The target is a peptidase M23 domain-containing protein from the Bacteroidota/Chlorobiota group.

Target sequence: MKTKGIFLIVCLLFISCDHNLTEEEELKSLEAKYVLPYPVGKKYYCSQGFNSSFSHYGTFKYAVDFDMSIGTIVTAARAGRVIYVVENYSDNDHMIGHENVVIVMHEDSTYARYSHLTANGALVEINQQLMPGDTLGLSGNSGQSNHPHLHFDVTKTFTGRSDMTIPFDFKNTSPRPVGLKSGHVYEAFRY

Starting minibinder: MEEFISGNGIKFQIFKDGDNPVLAMKMTKPAKLKDGTEVSAQELVDLFNEDPEELKKLLKKIS

This is the structural model for those sequences.
């Protein structure tokens, strides 16, 4: 009688614990391959982190937004090759799909996307090889954006959209929550 | 690796990453077909992902 009750309690606890911790454990084991996409010593407010209920959910859930005035310097978060540049939209053009964007392809065939850039705000050419911290553009408010900010995500495939976003971690923050916390300011530390 | 320049000077390259074709593109102004229809950068990427050969045909029509 007592032995059966103990066995059932242990089984239920194990099942519940494993299910509730899986994604959190996977994110904690994530290698930090990225640096904040702005110069060392600068700090910006994170308005949306991973899994935000406003716009970072579903296939778009692994993205971060930083409040930035139009024309703020944006730097490469990880080494890679520039494969996509759109820079012709006005900061007053808020039609979906009218985002100015730079996309950088990494050696592991993943793609970093720097979105809502200002008109003529791409400072790179296709095939240009970037290193972390290289200036790549100027922030803006183009496309589906209601205030000046930078949107940053990493995708598994090149679609031009925030489709198939994957988790990533920045190595030069303190504290270092994976996906950052909405409502916090993050300084770019040396790396 | 293949390079295309549209009639309005927009630069496109298709290269390989392993066996997978990759589009590299810079768009500084709208792409227009001969009938005046504008084609967005996103529409060009979508076509490339569906059928790279159809994208190549379309690029020849961009003025």
């Amino acid at each position: 009688m007592k032995t059966k009750g103990i066995f059932l309690i242990v089984c239920l606890l194990f099942i519940s614990c494993d299910h509730n911790l899986t994604e959190e454990e996977e994110l904690k084991s994530l290698e930090a391959k990225y640096v904040l996409p702005y110069p060392v010593g600068k700090k910006y407010y994170c308005s949306q982190g991973f899994n935000s209920s406003f716009s970072h959910y579903g296939t778009f859930k692994y993205a971060v937004d930083f409040d930035m005035s139009i024309g703020t310097i944006v730097t490469a978060a990880r080494a890679g090759r520039v494969i996509y540049v759109v820079e012709n939209y006005s900061d007053n053009d808020h039609m979906i799909g009218h985002e100015n964007v730079v996309i950088v392809m990494h050696e592991d065939s993943t793609y970093a996307r720097y979105s809502h850039l200002t008109a003529n705000g791409a400072l790179v050419e296709i095939n240009q090889q970037l290193m972390p911290g290289d200036t790549l553009g100027l922030s803006g408010n183009s496309g589906q954006s209601n205030h000046p900010h930078l949107h940053f995500d990493v995708t598994k495939t090149f679609t031009g959209r925030s489709d198939m976003t994957i988790p990533f971690d920045f190595k030069n923050t303190s504290p270092r929550p994976v996906g950052l916390k909405s409502g916090h300011v993050y300084e770019a530390f040396r790396y | 690796m293949e390079e295309f320049i549209s009639g309005n000077g927009i630069k496109f390259q298709i290269f390989k990453d392993g066996d997978n074709p990759v589009l590299a593109m810079k768009m500084t102004k709208p792409a227009k077909l001969k009938d005046g229809t504008e084609v967005s950068a996103q529409e060009l990427v979508d076509l490339f992902n569906e059928d790279p050969e159809e994208l190549k045909k379309l690029l020849k029509k961009i003025s």

Every structure and binding effect described here was predicted by computation, not measured.

In the first mutant, D17→T + L23→Q, the binder's predicted hold on the target was far weaker. Binder D17, on strand 2, had hydrogen-bonded to target S109, while L23, on strand 3, only grazed target I83 and F158. The mutant had no reliable docked position. Threonine may have been too short to reach S109, or polar glutamine may have unsettled the strand.

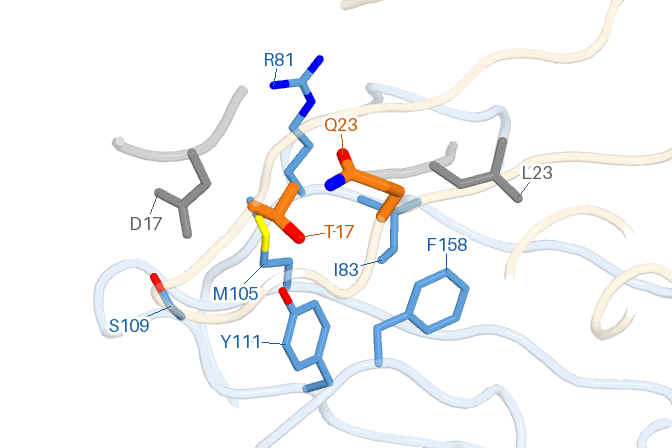
D17→T + L23→Q, overlaid on the earlier pose near target I83, S109 and F158, with old side chains gray, new ones orange and target residues blue. Each close-up shows one of several predicted models, with close polar atoms joined by dashes; only those that persist from model to model count as bonds in the text.

In silico, the affinity of D17→N + K26→D fell far below that of the starting design, and the binding mode became uncertain. Binder K26, on strand 3, had formed salt bridges with target E87 and E125, hydrogen-bonded to the V124 backbone and lain against V85. Aspartate put a negative charge between two glutamates, a likelier culprit than the conservative change at 17.

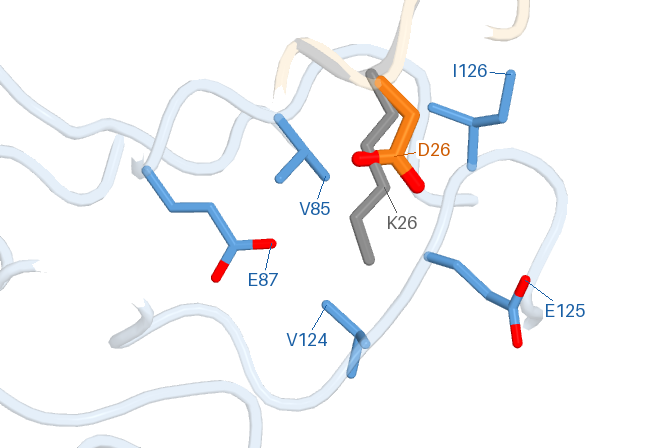
K26→D among target V85, E87, V124 and E125.

For L23→H + Q42→W, computed affinity declined sharply. Binder Q42, on helix 1, had hydrogen-bonded to the backbone of target T159 and rested against G160 and R161. Bulky tryptophan may not have fitted beside that loop, but position 23 had also lost its leucine, and no trustworthy complex emerged to separate the two effects.

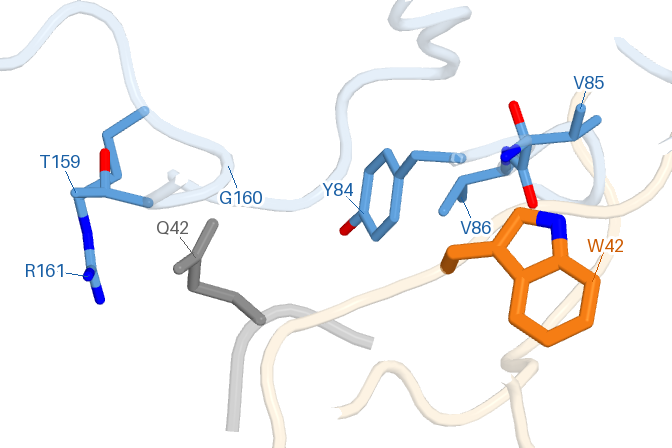
Q42→W, overlaid on the earlier pose beside target T159, G160 and R161.

Next came K11→A + F15→R, and modelled binding dropped steeply, leaving the binder's placement unresolved. On binder strand 2, K11 had leaned on target I126, and F15 had covered R81, I83 and M105. Alanine gave up reach, while arginine brought a positive charge to a largely greasy patch that already held an arginine. Either could have hurt.

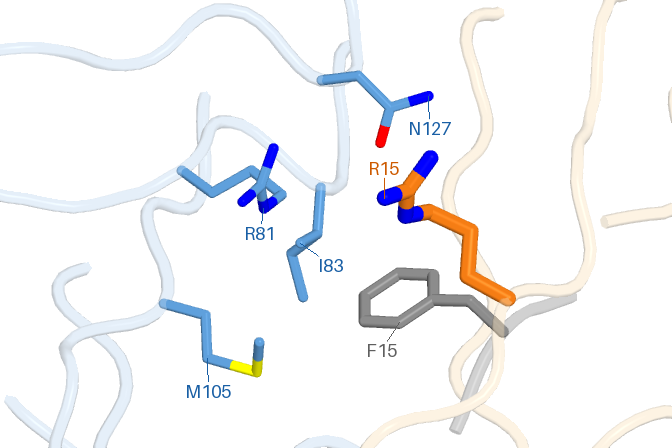
F15→R near target R81, I83 and M105.

Predicted binding under Q13→E + L23→A was severely impaired, again without a dependable pose. Binder Q13, on strand 2, had touched target I126 and hydrogen-bonded to N127. Glutamate kept its shape but added charge and could no longer donate a hydrogen bond. This was also the third large loss involving L23, which hinted that the leucine supported the binder's own fold, although it was never changed alone.

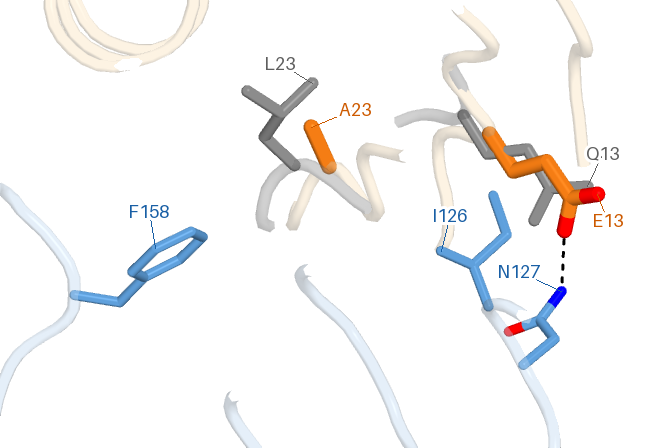
Q13→E + L23→A with target I126, N127 and F158.

With V45→A + D46→K, the binder was predicted to hold the target much less firmly. On binder helix 1, V45 had nestled against target Y84, F158 and T159, and D46 had formed a salt bridge with R161. No convincing docked structure remained. Plausibly, alanine left a gap in the hydrophobic packing and lysine turned attraction to R161 into repulsion.

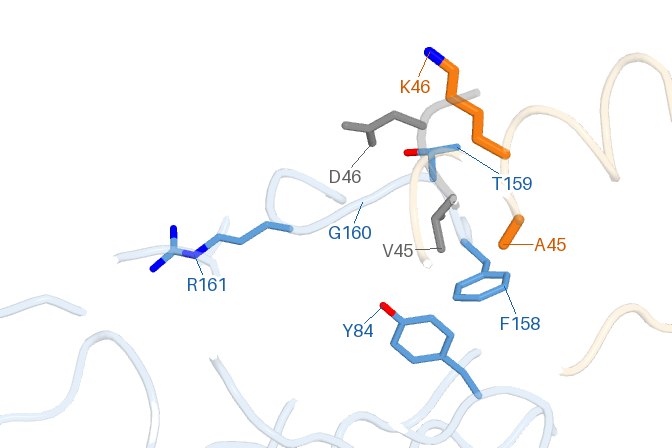
V45→A + D46→K facing target Y84, F158, T159 and R161.

In the N20→Q + T28→S mutant, the modelled hold on the target was stronger. Binder position 20, on strand 3, made no lasting target contact before or after. In the loop following that strand, T28 had simply rested on target E87, whereas serine also hydrogen-bonded to it. The smaller side chain may have aimed its hydroxyl more freely, though the gain belonged to the pair. This mutant became the working design.

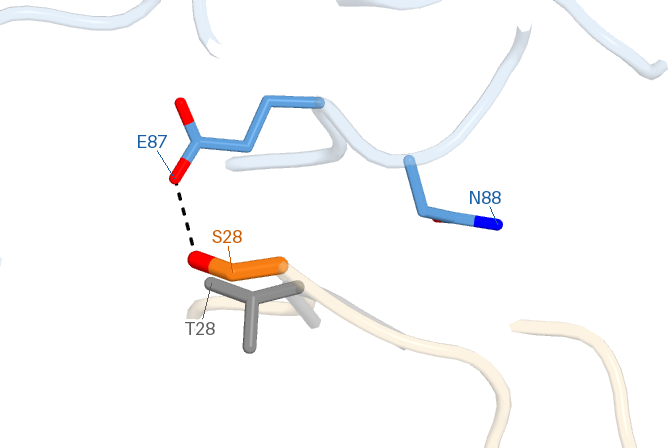
T28→S beside target E87 and N88.

Computed affinity for K11→Q + K26→G declined greatly relative to the working design. Binder Q11 still touched target I126, as lysine had. G26, however, lost both salt bridges and the bond to the target's V124 backbone, and merely brushed V85 and I126. The new bond from binder S28 to target E87 also vanished. Together with the earlier aspartate mutant, this suggested that position 26 needed lysine's length and charge.

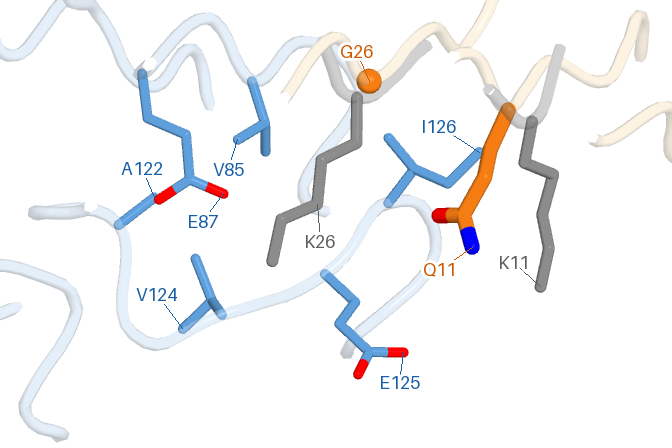
K26→G + K11→Q near target V85, E87, E125 and I126.

For D17→N + M25→F, predicted affinity improved, and both substitutions entered the working design. Binder N17 kept the hydrogen bond to target S109 and added one to Y111. On strand 3, F25 preserved methionine's backbone bonds to target I83 and V85, which paired binder and target strands, and set an aromatic ring against Y84. Binder Q20 and V22 also gained contacts with target F158. Neither substitution could be credited alone, but asparagine's acceptance here pointed further to K26→D as the trouble in the second mutant.

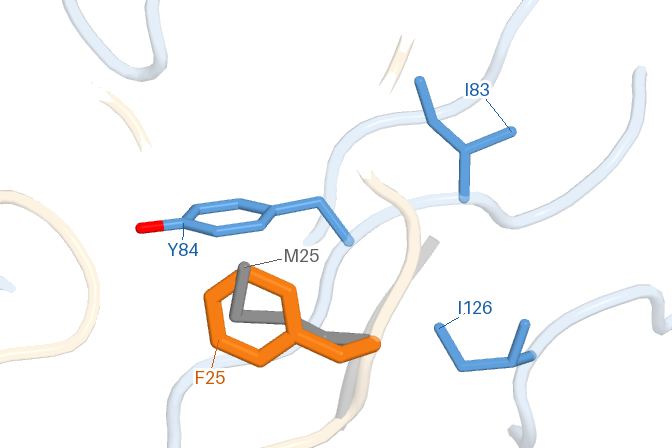
M25→F with target I83, Y84 and I126.

When K29→E + A41→Y was tried, binding dropped a long way in the model. Binder loop position 29 scarcely met target N88 with either side chain. On helix 1, A41 had sat against target Y84, and tyrosine extended to F158 and G160 as well. Yet binder Q13 lost its bond to target N127, and Q20 lost its contacts with T157 and F158. The large ring may have wedged the binder out of place.

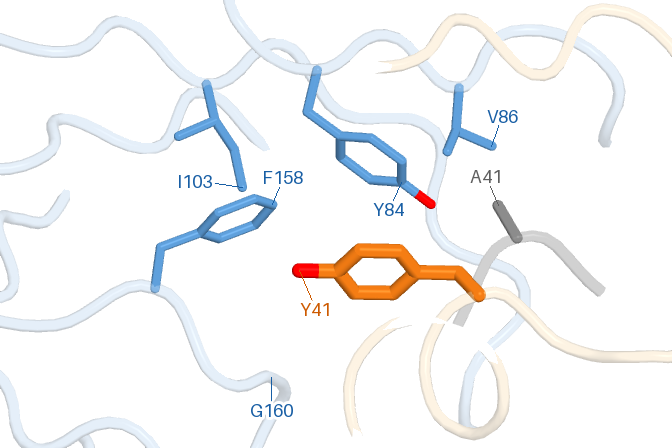
A41→Y among target Y84, F158 and G160.

Modelled binding under P30→F + A41→V was badly impaired, and the binder found no well-defined position. Binder P30 had only skimmed target N88, but its rigid ring may have shaped the loop. Alternatively, even valine may have been too large against target Y84, in keeping with the tyrosine result.

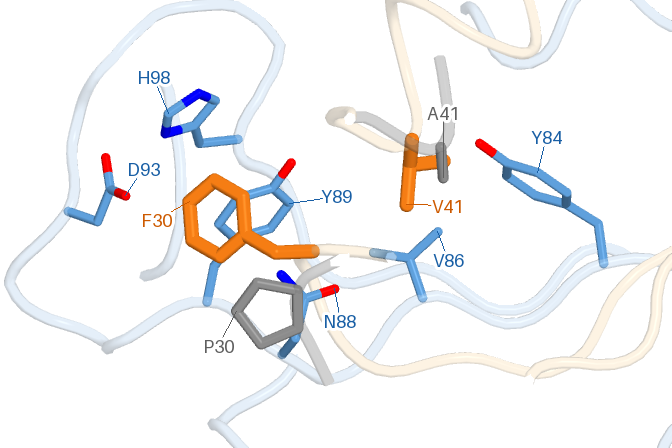
A41→V + P30→F, overlaid on the earlier pose near target Y84 and N88.

With N17→D + V45→W, the binder held the target far less firmly in the prediction. Binder D17 retained asparagine's bonds to target S109 and Y111, and W45 touched the same Y84, F158 and T159 as valine. Binder Q42 shifted its bond from the target's T159 backbone to G160, while N49 gained one to T159. These contacts did not explain so large a loss, though crowding by tryptophan or the restored charge might have.

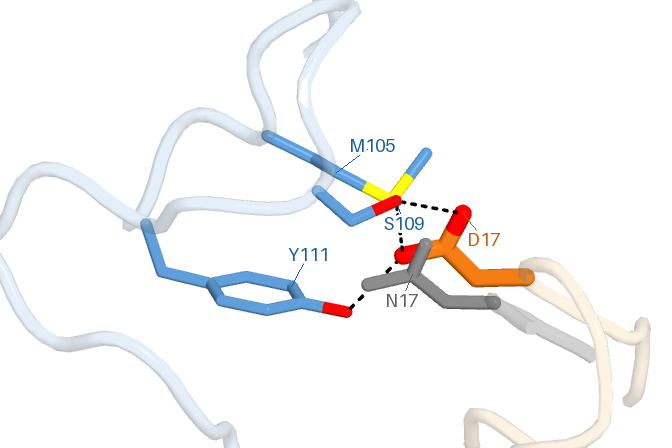
N17→D beside target M105, S109 and Y111.

In the S40→T + D46→I mutant, the predicted hold was stronger, and the pair was carried into the working design. Binder T40, in a loop, made only glancing contact with target Y89 and H98. I46 gave up aspartate's salt bridge with target R161 and instead packed against G160 and R161. Exposed salt bridges are often worth little, and an arginine's stem offers hydrophobic surface. Binder E38 also gained a hydrogen bond to target Y89, and F15 shifted from target M105 toward I126 and N127, so the benefit may have been spread out.

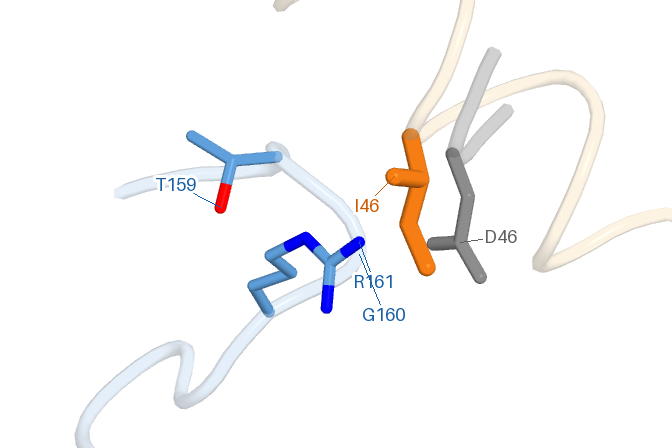
D46→I next to target T159, G160 and R161.

In silico, the affinity of F15→M + I46→E was about level with that of the working design, which was kept. Binder M15 retained contact with target R81, I83 and N127 but lost I126. E46 formed a salt bridge and a backbone hydrogen bond with target R161, while binder E50 lost its own bridge to that arginine. One acid had apparently replaced another. Both positions seemed to have some latitude, unless a gain and a loss had cancelled.

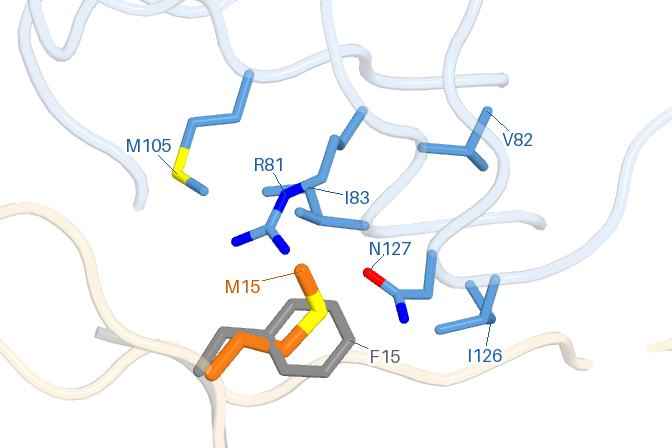
F15→M with target R81, I83, I126 and N127.

For K29→N + V45→Q, predicted affinity declined, and the working design stood. Binder position 29 stayed at the fringe of target N88. Q45 kept only F158 of valine's target partners, losing Y84 and T159. A flexible polar side chain probably filled this hydrophobic spot less well.

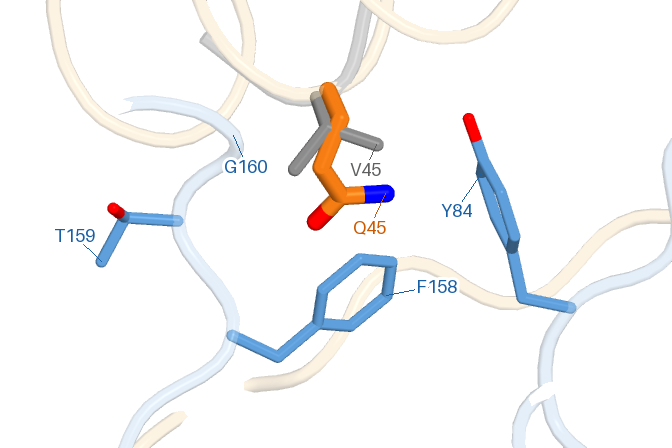
V45→Q near target Y84, F158 and T159.

When P30→K + N49→F was tried, modelled binding fell drastically and no credible pose survived. Binder N49, on helix 1, had lain against target T159, where phenylalanine may have been too bulky. This was also the second large loss involving P30, so a disturbed binder loop was equally plausible.

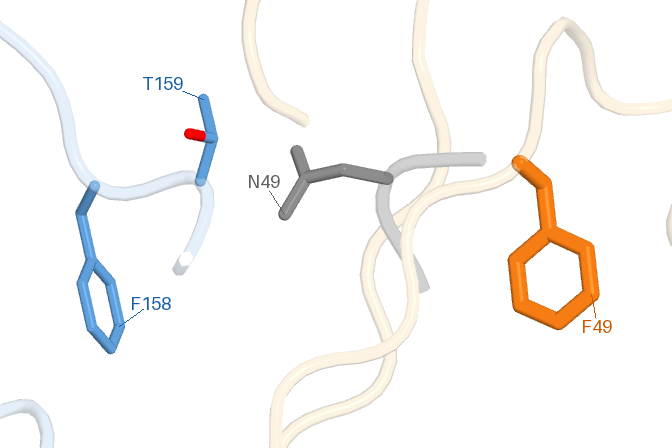
N49→F, overlaid on the earlier pose beside target F158 and T159.

The best design therefore carried D17→N + N20→Q + M25→F + T28→S + S40→T + D46→I. It was predicted to bind far better than the starting design, with a confidently modelled interface.

Final sequence: MEEFISGNGIKFQIFKNGDQPVLAFKMSKPAKLKDGTEVTAQELVILFNEDPEELKKLLKKIS

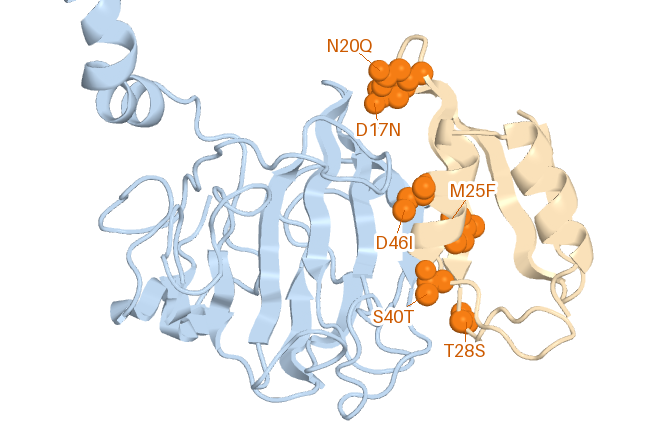
The final complex, with the target pale blue, the binder pale orange and side chains that differ from the start as orange spheres.

For this target, the predictions favor a binder strand whose residues 25 and 27 make backbone bonds to target I83, V85 and E87. Along that strand and the loop after it, they favor phenylalanine at 25 against target Y84, lysine at 26 between E87 and E125, and serine at 28 bonding to E87. On the neighboring strand, they favor a hydrophobic side chain at 15 over target I83, and asparagine at 17 for S109 and Y111. On the binder's helix, they favor alanine at 41 and compact valine at 45 against Y84, with isoleucine or glutamate at 46 and an acid within reach of target R161.

They disfavor an acid or glycine at binder position 26, positive charge at 15 or 46, extra bulk at 41, 42 or 49, and a tiny, polar or very large residue at 45. Binder L23 and P30 are best left alone despite their slight target contact. Because every mutant changed two residues, each of these preferences remains an inference.